# A nanobody against the helical face of a bacterial heme-binding protein

Exposed nonpolar side chains offer a binder plenty to grip but little to fix its orientation. The site on this heme-binding protein from Pseudomonadota posed that problem: it is largely helical, with leucine, valine, phenylalanine and methionine set among polar groups. A nanobody had to cover the greasy surface without stranding those groups away from water.

Target sequence: MKRFTLAVAFGLHLFCAPIASAAGVTQLQTLGADAAVRLTDAAKRFAEDRKLAVSIVVVDVSGHFLSGVRMDGAPFATFDVARGKAIASAATGGASGAELVKRYQANPIVFGQMSSLVYGGPVFPSQGSLGIYVGGRLVGAVGVSGGPSDVDEEIGRRGVVAIGATEAP

Starting nanobody: QVQLVESGGGLVQAGGSLRLSCAASGSVSSIDATGWYRQAPGKERELVAAIARRSPRTYYADSVKGRFTISRDNAKNTVYLQMNSLKPEDTAVYYCAALGMRDISGYWGQGTQVTVSS

All structures and outcomes here came from computer prediction, and none from an assay. Residues are numbered sequentially along each chain, not by an antibody scheme. Each step made swaps in the nanobody and was compared with the baseline, the best design up to that point.

## The central helix and its flanks

Step 1 tried T34I/L99R, and computed binding went down. Binder L99 in CDR3 had rested against target V110, F111, M114 and S115, while T34 in CDR1 only grazed M114. The variant could not be placed reliably on the target. Burying a charged arginine in that mostly nonpolar patch was a plausible cost, though the two swaps were not separated.

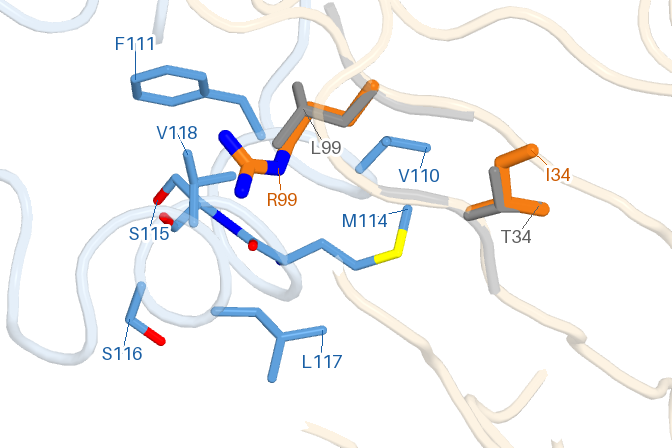
T34I/L99R overlaid on the baseline pose near target V110, F111 and M114, with old side chains in gray, new ones in orange and target residues in blue. Throughout, dashed lines are the polar contacts of just the one model drawn; the text follows the consensus of the predictions, so the two can differ.

In step 2, Y59R was predicted to bind more tightly and became the baseline. The CDR2 tyrosine had hardly reached target L117, whereas arginine hydrogen-bonded to the backbone of target Q113. A long, flexible donor probably suited that backbone better than a rigid ring. The gain came despite binder I104 losing contact with target L100.

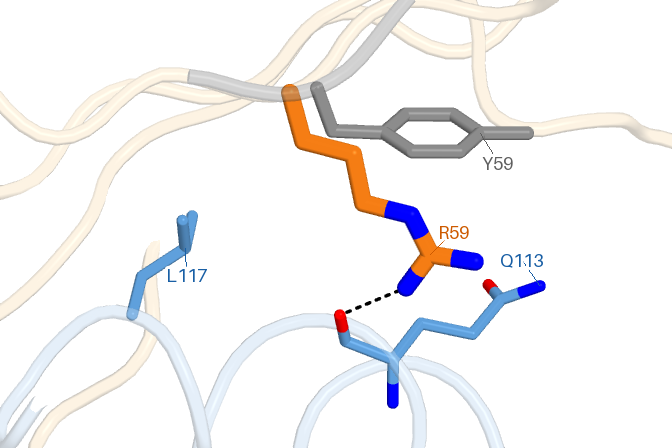
Y59R beside target Q113 and L117.

Step 3 introduced R102Y/I104M in CDR3, raising computed binding again, and both swaps were kept. Binder R102 had made a backbone hydrogen bond with target R103; tyrosine instead lay against target T92 and G93. Binder M104 retained the isoleucine's contacts with target T92, R103 and F111 and added L100, Y104 and P125, but gave up a backbone hydrogen bond to N107. Binder R59 also settled against target L117. Broader packing seemed to outweigh the lost bonds, although neither swap could be credited alone.

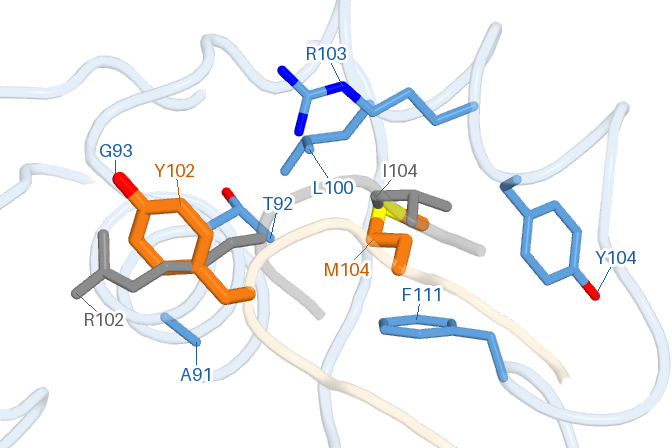
R102Y/I104M among target T92, G93, L100, R103, Y104 and F111.

## Around target M114, L117 and V118

With T34H/L99F, step 4, the design was predicted to bind more weakly. Histidine, like threonine, only brushed target M114. Phenylalanine kept the leucine's partners and reached target V118, and binder Y37 picked up M114. However, binder A50 lost M114 and binder M101 lost target F111. The larger ring may have displaced its neighbors.

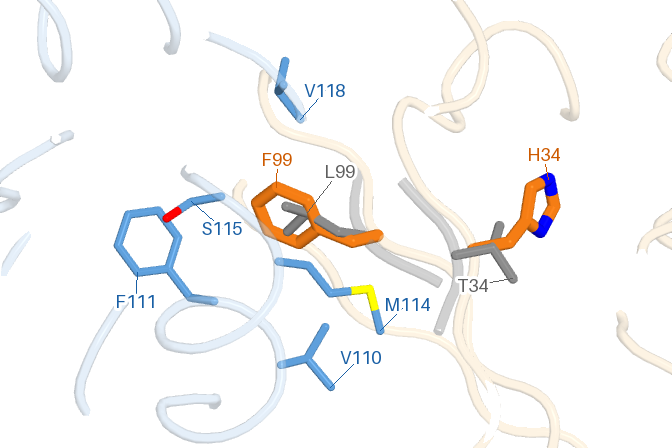
T34H/L99F near target V110, F111, M114 and V118.

Computed binding fell sharply in step 5, G35Y/R59N, which gave no dependable pose. In the baseline, binder R59 hydrogen-bonded to target S116 as well as the Q113 backbone, and lay against L117. Asparagine was probably too short to do the same. Tyrosine also added considerable bulk where binder G35 had just skimmed target M114, so either swap could have been responsible.

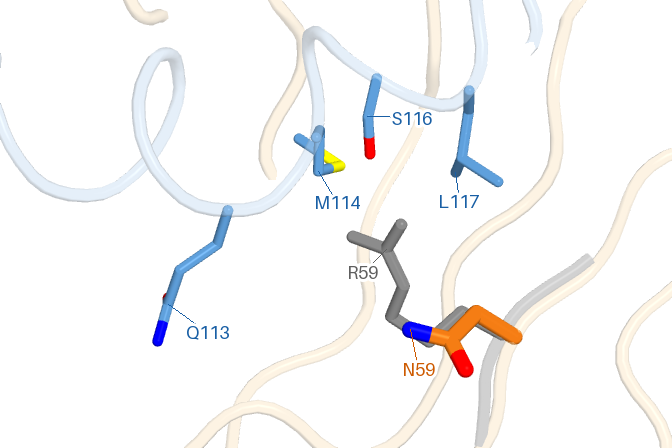
R59N overlaid on the baseline pose beside target Q113, S116 and L117.

Step 6, R57L/T58M in CDR2, was predicted to bind far more weakly, and its position on the target was uncertain. Binder R57 had hydrogen-bonded to the backbone of target L117 and V118 while contacting L117 and G120. A leucine side chain cannot donate such bonds. Binder T58 had been only marginally in touch with L117, making the arginine the likelier source of the loss.

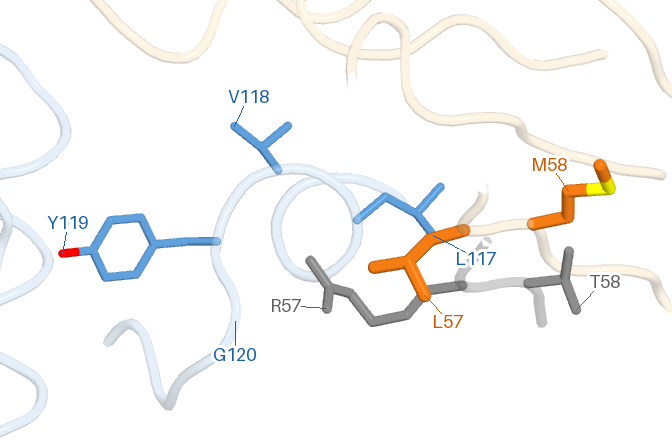
R57L/T58M near target L117, V118 and G120.

The single CDR1 swap of step 7, D32S, sent computed binding steeply down and left no trustworthy pose. The aspartate's only modelled contact had been with target V118, which did not explain so large an effect. It may have helped shape the loop.

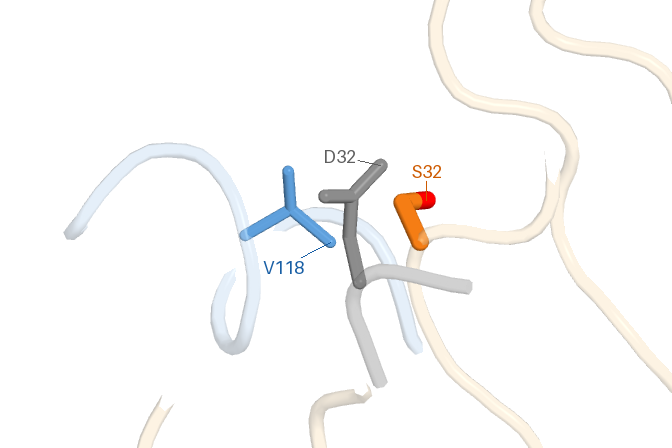
D32S beside target V118.

For A33Y/G106M in step 8, predicted binding was much weaker, with no well-defined complex. Binder A33 had sat against target M114, and binder G106 at the fringe of target N107 and V110. Both swaps put large side chains where very small residues had been, so crowding at either position was plausible.

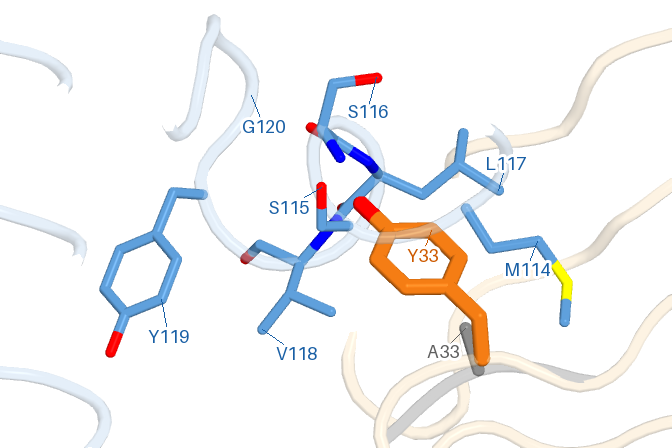
A33Y overlaid on the baseline pose near target M114, L117 and V118.

## The base of CDR3 and the target V110 patch

Step 9 made A98S, and computed binding went up, giving a new baseline. Alanine and serine alike made only glancing contact with target V110 and M114. The contacts offered no explanation for the gain.

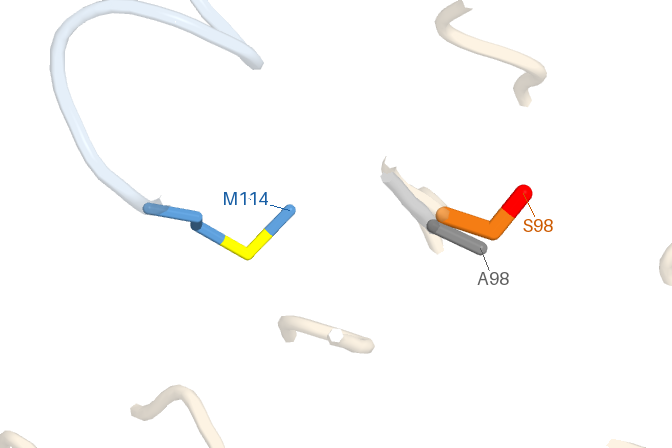
A98S near target M114.

L99V/D103Y, step 10, brought a large drop in computed binding, and the model found no convincing pose. Valine is shorter than leucine and branches nearer the backbone, so it may have underfilled the patch formed by target V110, F111, M114 and S115. Binder D103 had only just reached target R103, but removing a negative charge near that arginine could also have mattered.

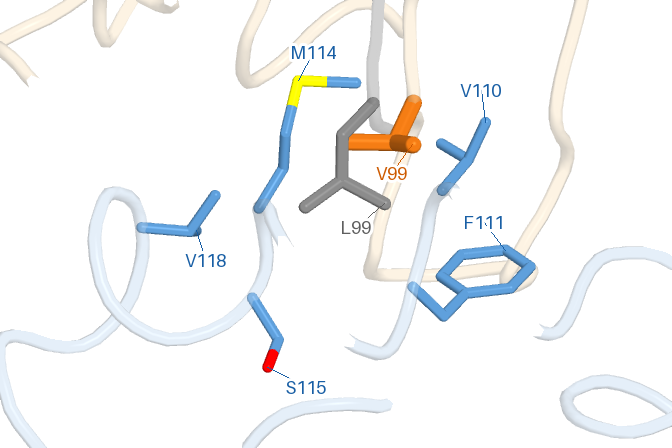
L99V facing target V110, F111, M114 and S115.

Step 11 combined R57K/L99V and was likewise predicted to bind far more weakly, without a reliable pose. Lysine kept the positive charge but lacked the broad guanidinium group with which arginine could bridge the backbone of target L117 and V118. Valine again shortened the side chain facing target F111 and M114, leaving the cause ambiguous.

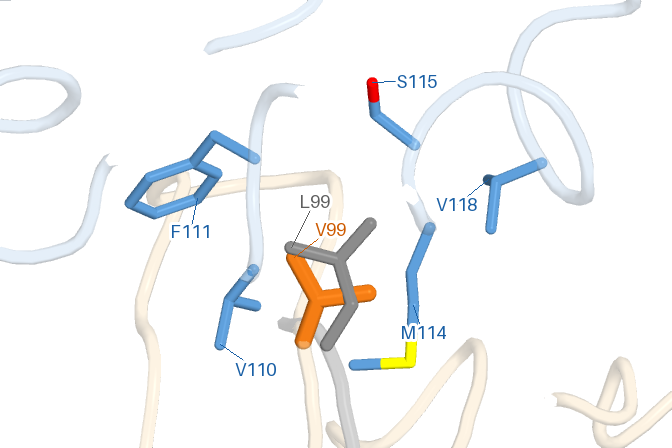
L99V, from the R57K/L99V variant, near target F111, M114 and V118.

After A52L/G106W in step 12, computed binding was far lower and the placement unresolved. Binder A52 had already been in contact with target L117, perhaps leaving no room for leucine. Tryptophan could equally have crowded target N107 and V110, which the glycine had skirted.

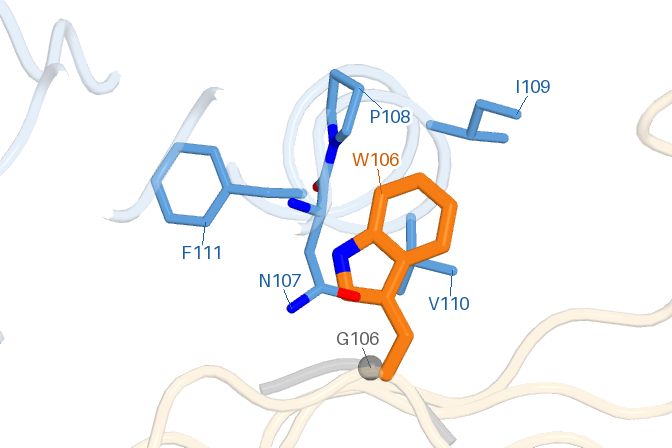
G106W overlaid on the baseline pose near target N107, I109 and V110.

## The edges of the site, at target G120 and N107

Step 13 tested R57I/D103Q, and computed binding dropped heavily. No credible pose emerged. Isoleucine, like leucine, had no side-chain donor for the backbone of target L117 and V118. Glutamine also removed the charge near target R103, so the effects could not be separated.

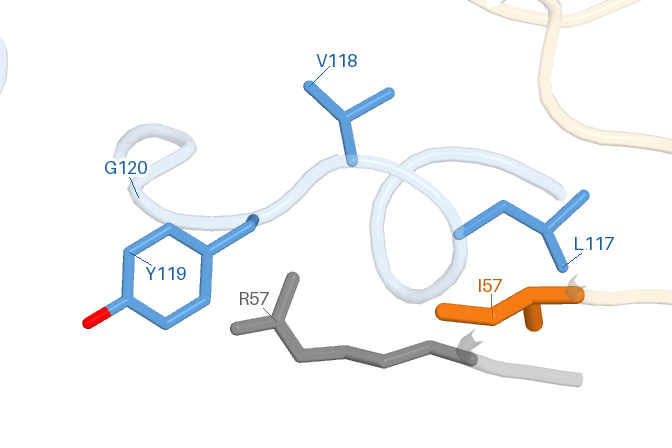
R57I beside target L117, V118 and G120.

R57Y alone, in step 14, was predicted to bind much more weakly. Tyrosine still lay against target L117, but the backbone hydrogen bonds and the G120 contact were gone. This isolated position 57 and suggested that packing there could not substitute for arginine's bonds.

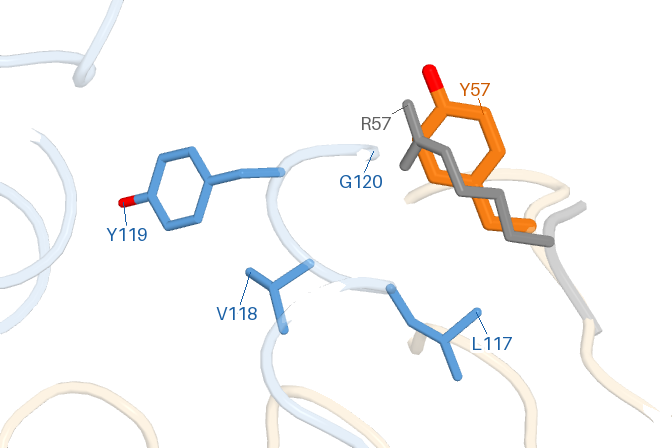
R57Y beside target L117, V118 and G120.

With S98A/G106S in step 15, computed binding rose, and the variant became the baseline. The restored alanine only grazed target V110. Serine at 106 rested against V110, which glycine had scarcely reached, and binder Y37 gained contact with target M114. Because position 98 had reverted, this design differed from the step 3 baseline only by G106S, which isolated that swap as a predicted gain. A small side chain probably filled the gap without crowding it.

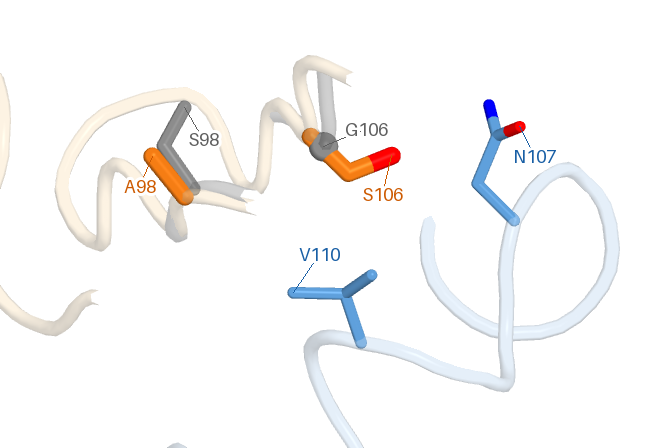
S98A/G106S near target N107 and V110.

## The complete interface

The best design came from step 15 and carried Y59R/R102Y/I104M/G106S. It was predicted to bind far more tightly than the starting nanobody, with a confidently modelled interface.

Final nanobody: QVQLVESGGGLVQAGGSLRLSCAASGSVSSIDATGWYRQAPGKERELVAAIARRSPRTRYADSVKGRFTISRDNAKNTVYLQMNSLKPEDTAVYYCAALGMYDMSSYWGQGTQVTVSS

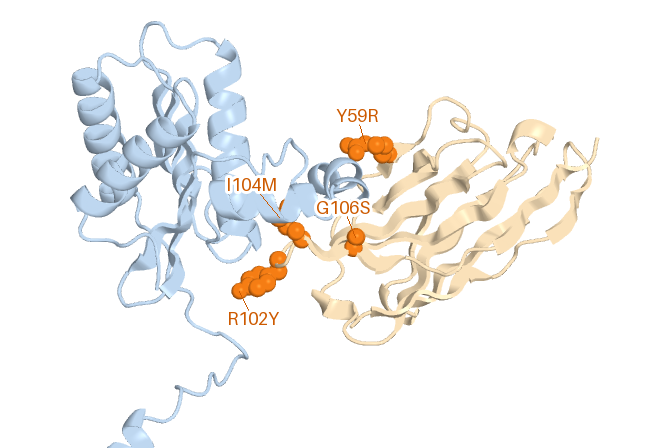
The final complex, with the target in pale blue, the binder in pale orange and side chains that differ from the start as orange spheres.

The predictions favored a nonpolar center with hydrogen bonds at its edge. Binder L99 and M101 covered the patch around target F111, with L99 also meeting M114, while framework Y37, L47 and W108 lined the stretch from I109 to M114. On one flank, binder Y102 and the flexible M104 spread over target T92 and its surroundings. On the other, binder R57 and R59 reached the backbone of target Q113, L117 and V118.

The predictions supported keeping both arginines, aspartate at binder position 32, leucine at 99 and a small serine at 106. The clearest things to avoid were D32S and loss of the R57 hydrogen bonds. Charge or a different size at 99, loss of the aspartate at 103, and bulk at 33, 35, 52 or 106 also accompanied weaker computed binding, though only in paired swaps.